# Mutating a minibinder against a bacterial cupin

A phenylalanine sits on a strand of the target, a bacterial cupin type-2 domain-containing protein, offering a nonpolar ring in a site rich in acidic residues. The binder, an 89-residue helical minibinder, faces this site with helices 1, 3 and 4. Every complex described here is a model, and every outcome is a prediction rather than a measurement.

Target sequence: MNLLHPLPLARHEESFTDILARPGLRIERIVSHGQVTPPDAPYDQSHEEWVLLLAGAARLWLEDHGEVALEPGDSLLIPAHVRHRVIYTQADPPTIWLAVHLEG

Starting binder: NSEDEEEKEEYERVKAEFIKDVKELKEDESLSFEEKLEKGREIVKKYYKRGISAKGMFRFFDSQGLIPPDKKEEIREMFEEVAREAESQ

Computed backbone of the complex, before any changes:
Amino acid sequence: MNLLHPLPLARHEESFTDILARPGLRIERIVSHGQVTPPDAPYDQSHEEWVLLLAGAARLWLEDHGEVALEPGDSLLIPAHVRHRVIYTQADPPTIWLAVHLEG
Amino acid sequence: NSEDEEEKEEYERVKAEFIKDVKELKEDESLSFEEKLEKGREIVKKYYKRGISAKGMFRFFDSQGLIPPDKKEEIREMFEEVAREAESQ
Repeated sequence: MNLLHPLPLARHEESFTDILARPGLRIERIVSHGQVTPPDAPYDQSHEEWVLLLAGAARLWLEDHGEVALEPGDSLLIPAHVRHRVIYTQADPPTIWLAVHLEG
Repeated sequence: NSEDEEEKEEYERVKAEFIKDVKELKEDESLSFEEKLEKGREIVKKYYKRGISAKGMFRFFDSQGLIPPDKKEEIREMFEEVAREAESQ
């Protein structure tokens, strides 16, 4: 399976595709077209999430670290219970992420 | 093109309404778990009909701490089921 092609046609929302799902573990591809986390609703998850940027560009804010810029090949571990926002995603060409959720 | 921009603007308005409704549900401490679950179903049905995917809605609910860790799969499936029901109406 190629994660960079094909991509969903819709560009007005992020797309989420399950790659693997098991008890305690979920791996998904995310495609963003400029979408960001609302500033008044930061993410605050009870589980760890590891992300890898495959294409495009992104910036995140994490409350325990500040702003982090990602380019293709960069990864980031987002700890459980750390508030965070995606504050920028490249729209064209789109941003493609692999996200690993450690829910166990 | 300008049609894509209009669709994006409309979606962003709908998404903002969805976010507001979820935050109100999150902050309402007068509700039992069962009451929040029922209101969550109503939110999913309402916004699925207005173009927000079930996966996107589940991810947002989860990001806001509204999904109990031990019920994630059960509630993820419930969101998909509510969406399918809304589609047939």

That ring is target Phe16, and binder Lys55 and Arg59 both lie against it. Elsewhere, binder Tyr11 meets target His12 and Glu13, while helices 1 and 3 meet the target loop running from Pro38 to His47. Each step mutates the binder, starting from the best design so far, and is judged against that design.

## Step 1: Ser63 to Gly

If Ser63 to Gly goes into the binder, is the modeled complex more or less stable?

Result: More stable. Ser63, in helix 3, rests against target Tyr43 and shares a backbone hydrogen bond with target Asp44. Glycine keeps that bond and gives up the packing. Binder Phe60 now reaches Tyr43, and binder Ser53 gains a hydrogen bond to target Glu13. Removing the side chain may let the helix settle more snugly. Gly63 is carried forward.

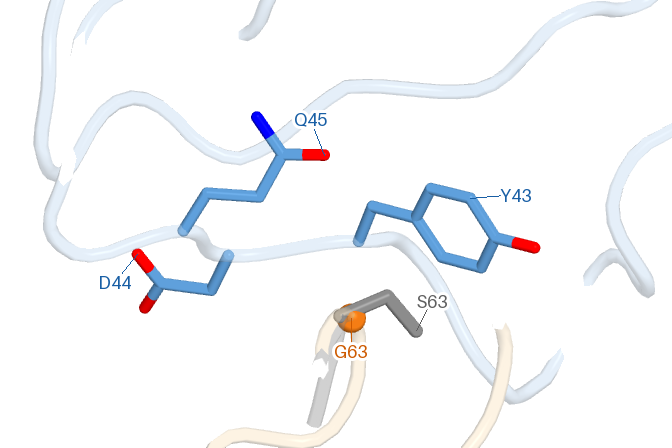
Ser63 to Gly beside target Tyr43, Asp44 and Gln45, with the old side chain gray, the new residue orange and the target's residues blue. In every panel, a dashed line is a polar contact in that particular model; the description keeps to bonds found in a majority of the models.

## Step 2: Lys15 to Leu, Phe60 to Leu

Do Lys15 to Leu and Phe60 to Leu reduce the binder's predicted affinity?

Result: No, it seems steady. In helix 3, Leu60 still packs against target Tyr43 but loses target Ala41, which binder Ile19 picks up, perhaps compensating. Position 15, in helix 1, trades a glancing contact with target Val36 for one with Pro38. Neither mutation is kept.

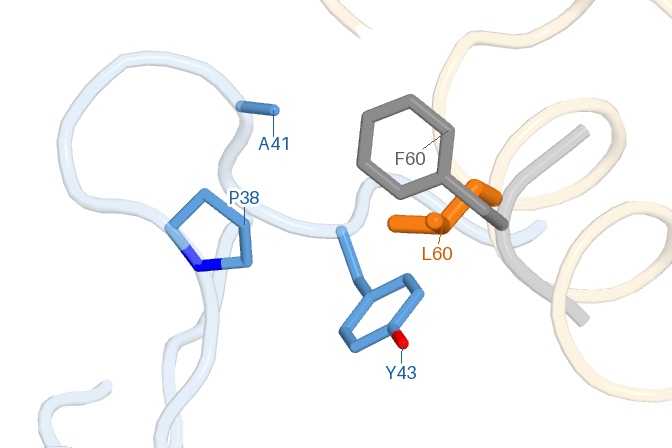
Phe60 to Leu, with target Pro38, Ala41 and Tyr43.

## Step 3: Lys55 to His

Does Lys55 to His improve binding in the model?

Result: No, it is predicted to bind worse. Both side chains reach from helix 3 to target Phe16, but histidine replaces a salt bridge to target Asp18 with a hydrogen bond to target Glu28. Binder Arg59 also loses contact with target Tyr43. A flexible, positive chain probably suits this acidic patch better than a mostly neutral ring. Lys55 stays.

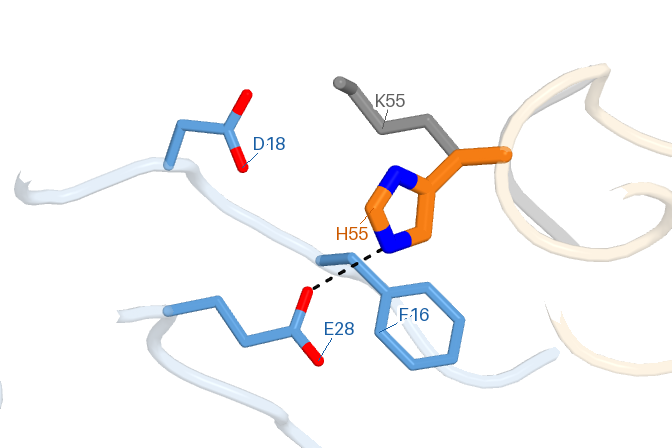
Lys55 to His, with target Phe16, Asp18 and Glu28.

## Step 4: Lys23 to Leu, Gly56 to Asn

Is predicted binding lower or higher after Lys23 to Leu and Gly56 to Asn?

Result: Much higher. In helix 1, position 23 gives up a salt bridge and a hydrogen bond to target Asp40 for nonpolar packing against target Ala41. In helix 3, where Gly56 only grazes target Phe16, asparagine lies against target Glu13 and hydrogen-bonds to it and to the backbone of target Glu14. An amide can both donate and accept hydrogen bonds, which plausibly suits this polar loop. The mutations arrive together, so neither can take the credit alone. Both are carried forward.

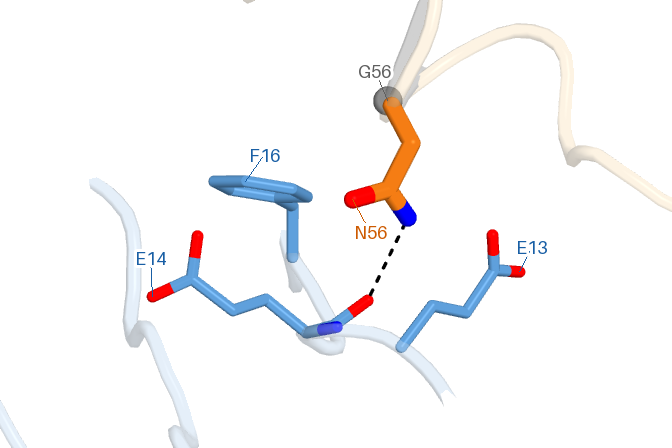
Gly56 to Asn, with target Glu13, Glu14 and Phe16.

## Step 5: Glu29 to Lys, Gly51 to Glu

With Glu29 to Lys and Gly51 to Glu, would the modeled complex be more or less stable?

Result: About equally stable. Both positions lie in binder loops. Position 29 makes no lasting target contact, and position 51 only brushes target His12 and Glu13, before and after. Neither mutation is kept.

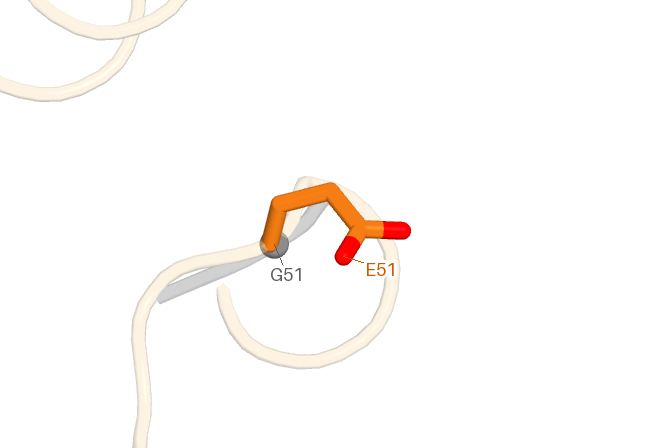
Gly51 to Glu, with no target residue close enough to draw.

## Step 6: Ile19 to Val

Does Ile19 to Val reduce the computed affinity?

Result: No, it seems to hold. Valine is one carbon smaller but still reaches from helix 1 to pack against target Pro38, so the extra carbon appears dispensable. With nothing gained, Ile19 stays.

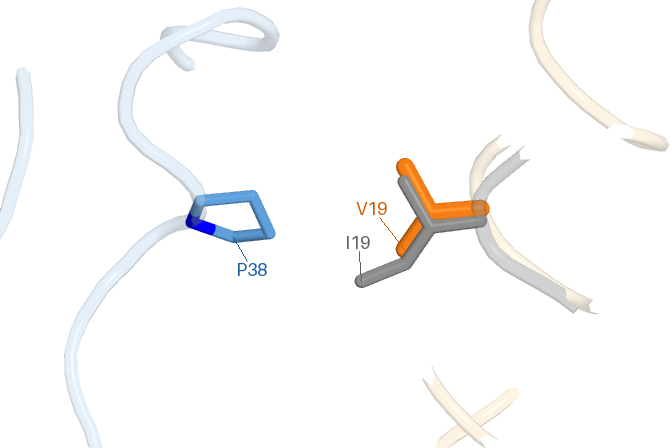
Ile19 to Val, with target Pro38.

## Step 7: Lys49 to Arg

Is Lys49 to Arg expected to make the binder bind better?

Result: No, predicted binding stays about the same. This helix 2 position keeps its positive charge, and neither side chain holds a contact with the target. Lys49 stays.

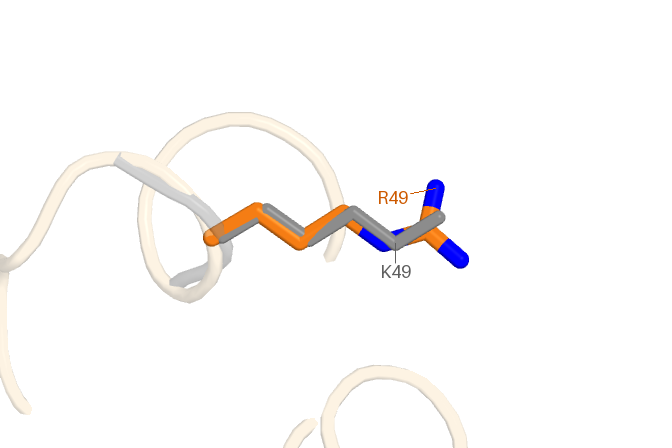
Lys49 to Arg, with no target residue near enough to show.

## Step 8: Glu29 to Lys, Lys49 to Arg

Is modeled binding lower or higher when Glu29 to Lys joins Lys49 to Arg?

Result: Neither; it is essentially the same. The binder becomes more positive, but both positions remain outside the interface, where the added charge seems to matter little. The pair is set aside.

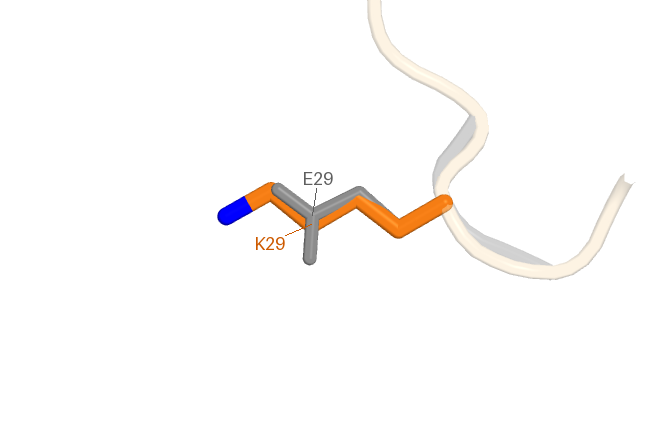
Glu29 to Lys, with no target residue within drawing range.

## Step 9: Tyr11 to Trp

Would Tyr11 to Trp leave the predicted complex more or less stable?

Result: About equally stable. Tyr11, in helix 1, packs against target His12 and Glu13 and hydrogen-bonds to Glu13. Tryptophan instead concentrates on His12, packing against it and bonding to its backbone, while binder Arg59 gains contact with target Tyr43. The exchange looks even, and Tyr11 stays.

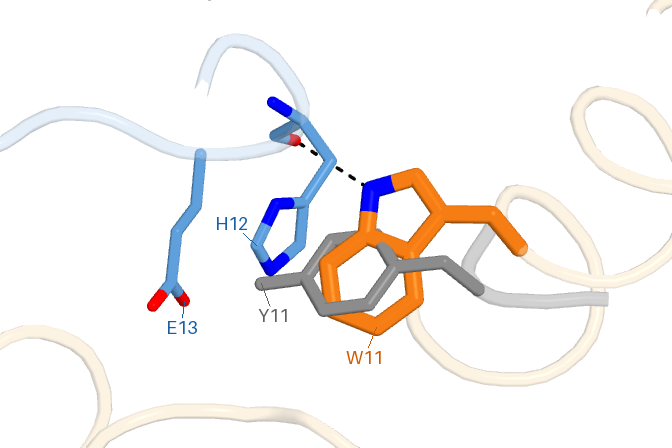
Tyr11 to Trp, with target His12 and Glu13.

## Step 10: Lys15 to Arg

Does Lys15 to Arg lower the predicted affinity?

Result: No, it seems steady. Lys15 has no persistent target contact in the best design so far, whereas arginine hydrogen-bonds to the backbone of target Val36. A bond at the rim may do little more than replace one to water. The mutation is not kept.

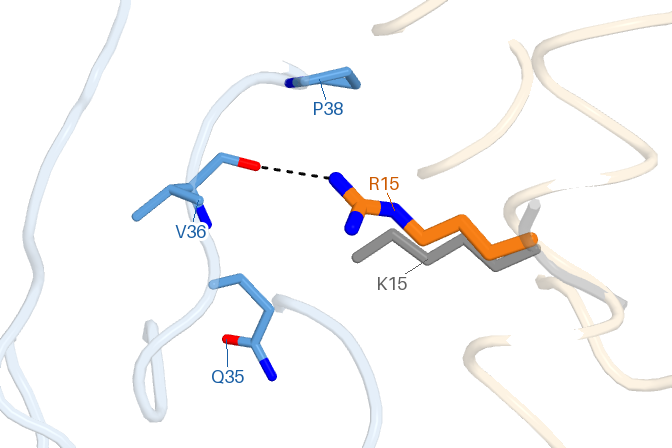
Lys15 to Arg, with target Gln35, Val36 and Pro38.

## Step 11: Lys45 to Ala, Met78 to Lys

Do Lys45 to Ala and Met78 to Lys improve computed binding?

Result: No, it stays about the same. These positions, in helices 2 and 4 respectively, do not engage the target before or after. Neither mutation is kept.

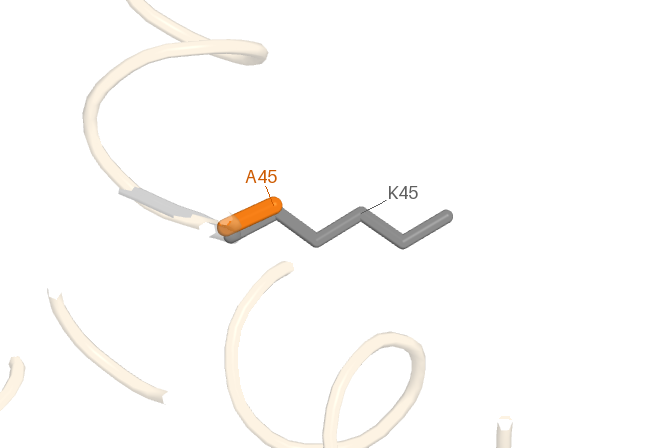
Lys45 to Ala, with no target residue close enough to draw.

## Step 12: Asn56 to Leu, Asp62 to Pro

Is predicted binding lower or higher after Asn56 to Leu and Asp62 to Pro?

Result: Much lower. Leu56 still lies against target Glu13 but cannot make asparagine's hydrogen bonds to Glu13 and Glu14. Position 62 hardly meets the target in either form, yet proline lacks a backbone NH and may distort helix 3. Binder Phe60 also loses its packing against target Pro38 and Tyr43, as does binder Arg76 against target Arg26. Either mutation or both could be responsible, and both are dropped.

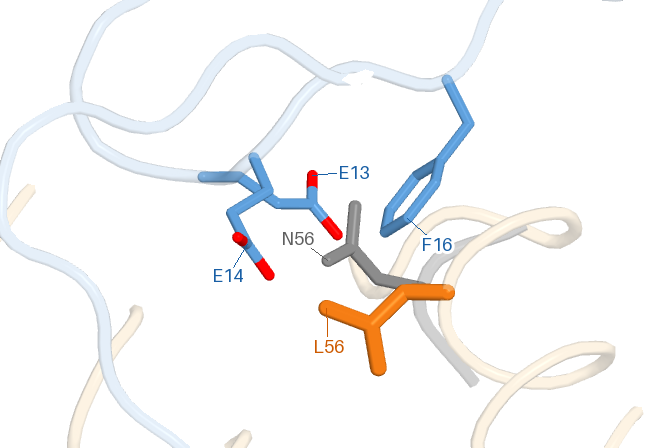
Asn56 to Leu, with target Glu13, Glu14 and Phe16.

## Step 13: Asp70 to Glu, Ser88 to Ala

If Asp70 to Glu and Ser88 to Ala go in, is the modeled complex more or less stable?

Result: About equally stable. Neither position 70, in a loop, nor position 88, in helix 4, holds on to the target. Binder Arg59 again picks up target Tyr43, a contact that comes and goes without tracking the outcome. The pair is set aside.

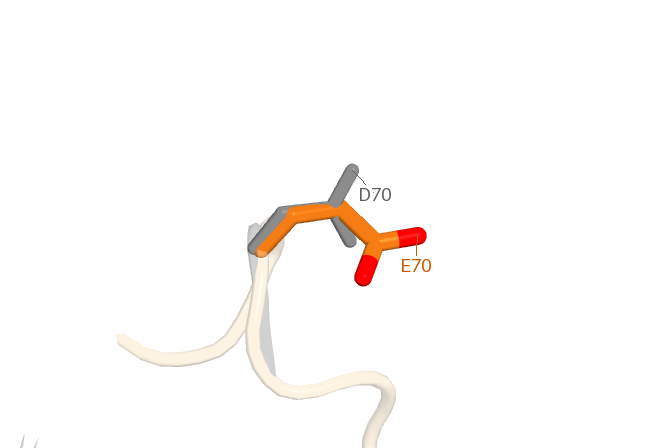
Asp70 to Glu, with no target residue near enough to show.

## Step 14: Lys15 to Tyr, Glu87 to Asp

Do Lys15 to Tyr and Glu87 to Asp reduce the expected affinity?

Result: No, it seems unchanged. Tyr15 only skims target Pro38, probably too lightly to matter, and position 87 in helix 4 stays out of the interface. Neither mutation is kept.

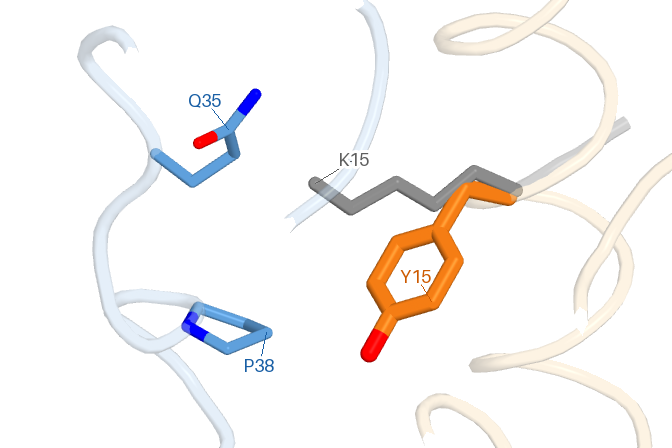
Lys15 to Tyr, with target Gln35 and Pro38.

## Step 15: Ile19 to Val, Asp70 to Glu

Do Ile19 to Val and Asp70 to Glu together give better predicted binding?

Result: No, it stays about the same. This time Val19 makes only light contact with target Pro38, at no evident cost, and Glu70 again finds no steady partner on the target. The best design so far stands.

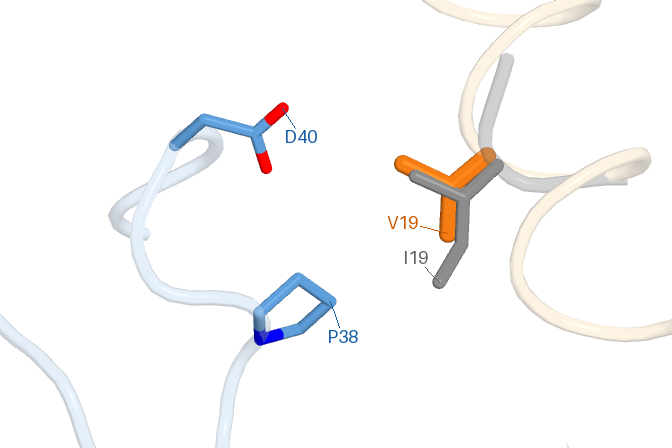
Ile19 to Val, with target Pro38 and Asp40.

## Step 16: Tyr11 to Phe, Lys72 to Gln

Is computed binding lower or higher after Tyr11 to Phe and Lys72 to Gln?

Result: Neither; it is essentially the same. Phe11 keeps the packing against target His12 and Glu13 but loses the hydrogen bond. In helix 4, Gln72 stays against target Glu103 without lysine's salt bridge to it or hydrogen bond to target His47. Binder Glu73 loses both a salt bridge to target Arg26 and a like-charge encounter with Glu103.

New contacts may offset the losses: binder Arg59 meets target Tyr43 and Gln45, and binder Pro69 meets target Ser46. Neither mutation is kept.

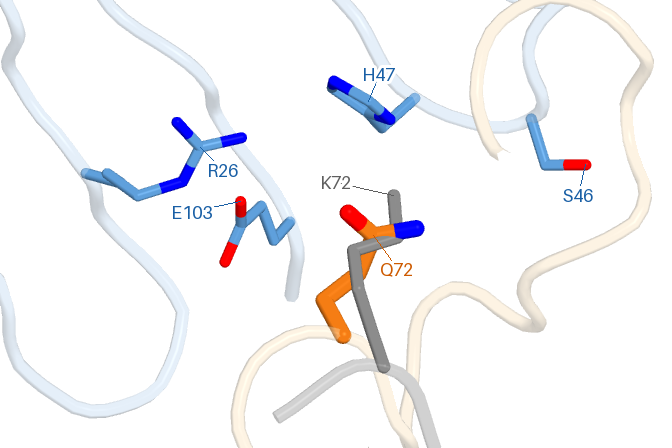
Lys72 to Gln, with target Arg26, Ser46, His47 and Glu103.

## Step 17: Gly63 to Ser, Leu66 to Met

Would Gly63 to Ser and Leu66 to Met make the modeled complex more or less stable?

Result: Less stable. Serine again rests on target Tyr43, and binder Phe60 loses target Pro38 and Tyr43. Loop position 66 has no lasting target contact either way. Methionine could still contribute, but the mirror image of step 1 suggests that serine hinders the packing of Phe60. Both mutations are dropped.

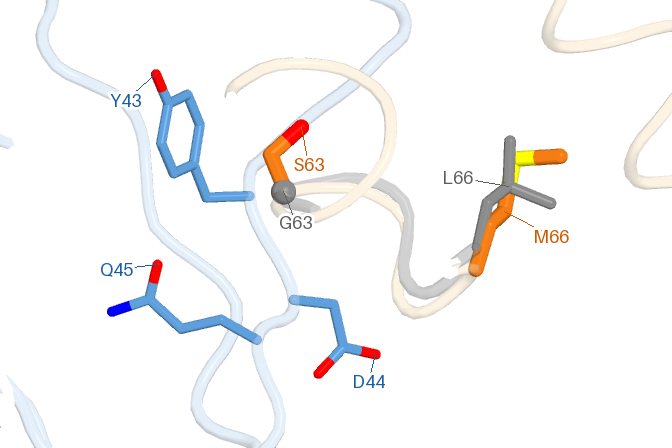
Gly63 to Ser and Leu66 to Met, with target Tyr43, Asp44 and Gln45.

## Step 18: Lys55 to Tyr, Lys72 to Asn

Do Lys55 to Tyr and Lys72 to Asn reduce the predicted affinity?

Result: Yes, it seems to fall sharply. Tyr55 stays against target Phe16 and adds hydrogen bonds to target Arg26 and Glu28. Asn72 hydrogen-bonds to target Arg26 and Glu103, but loses the Glu103 salt bridge and the bond to target His47. Arg26 switches its salt bridge from binder Glu73 to Asp62 and loses its packing with binder Arg76.

Like charges now meet in new places, with binder Arg59 near Arg26 and binder Asp62 near Glu103. Removing two lysines at an acidic site may outweigh the new hydrogen bonds, though the effects of the two mutations cannot be separated. Both are dropped.

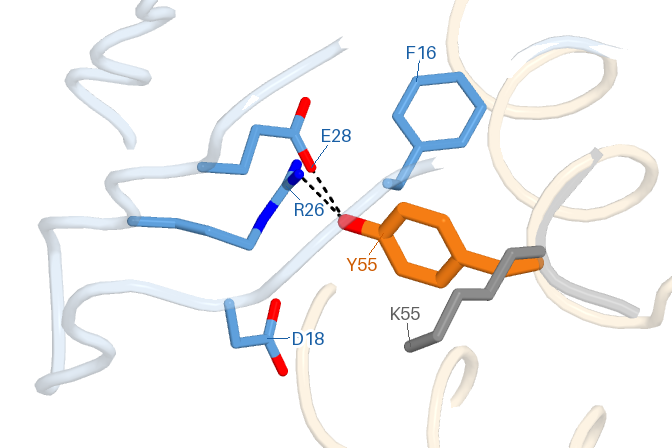
Lys55 to Tyr, with target Phe16, Asp18, Arg26 and Glu28.

## The final design

The best design overall comes from step 4. It carries Lys23 to Leu, Gly56 to Asn and Ser63 to Gly, and is predicted to bind far better than the starting binder.

Final sequence: NSEDEEEKEEYERVKAEFIKDVLELKEDESLSFEEKLEKGREIVKKYYKRGISAKNMFRFFDGQGLIPPDKKEEIREMFEEVAREAESQ

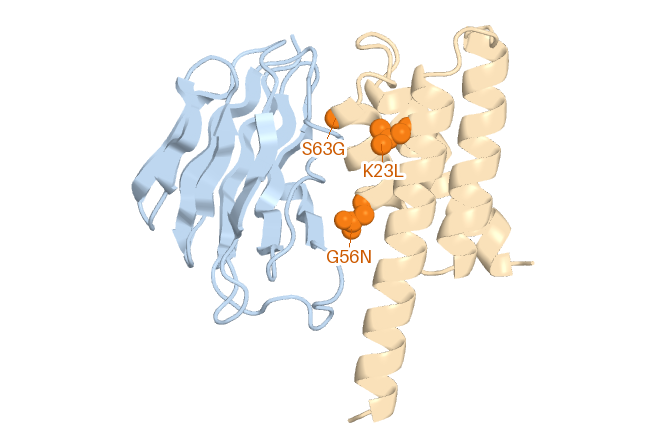
The whole final complex, with the target pale blue, the binder pale orange and the side chains that differ from the start as orange spheres.

## What this target wants from a binder

The predictions favor an interface centered on binder helix 3. Glycine at 63 keeps a backbone bond to target Asp44 and appears to leave room for Phe60 against target Pro38, Ala41 and Tyr43, although leucine at 60 is tolerated in the pair tested. Binder Gln64 bonds to the backbone of the same loop. Long, positive side chains at 55 and 59 cover target Phe16, with Arg59 also pairing with target Glu49.

The models also favor, as a pair, an amide at binder position 56 facing target Glu13 and Glu14, and leucine at 23 against target Ala41. There is more freedom at the binder's edges: position 11 accepts each aromatic ring tried, position 19 accepts isoleucine or valine, and position 72 tolerates glutamine alongside Phe11. Mutations confined to positions outside the interface bring no predicted gain.

The predictions argue against serine at 63 and histidine at 55. They argue most strongly against two binder combinations: Leu56 with Pro62, which removes hydrogen bonds and risks distorting the central helix, and Tyr55 with Asn72, which strips positive charge from the face that meets this acidic site.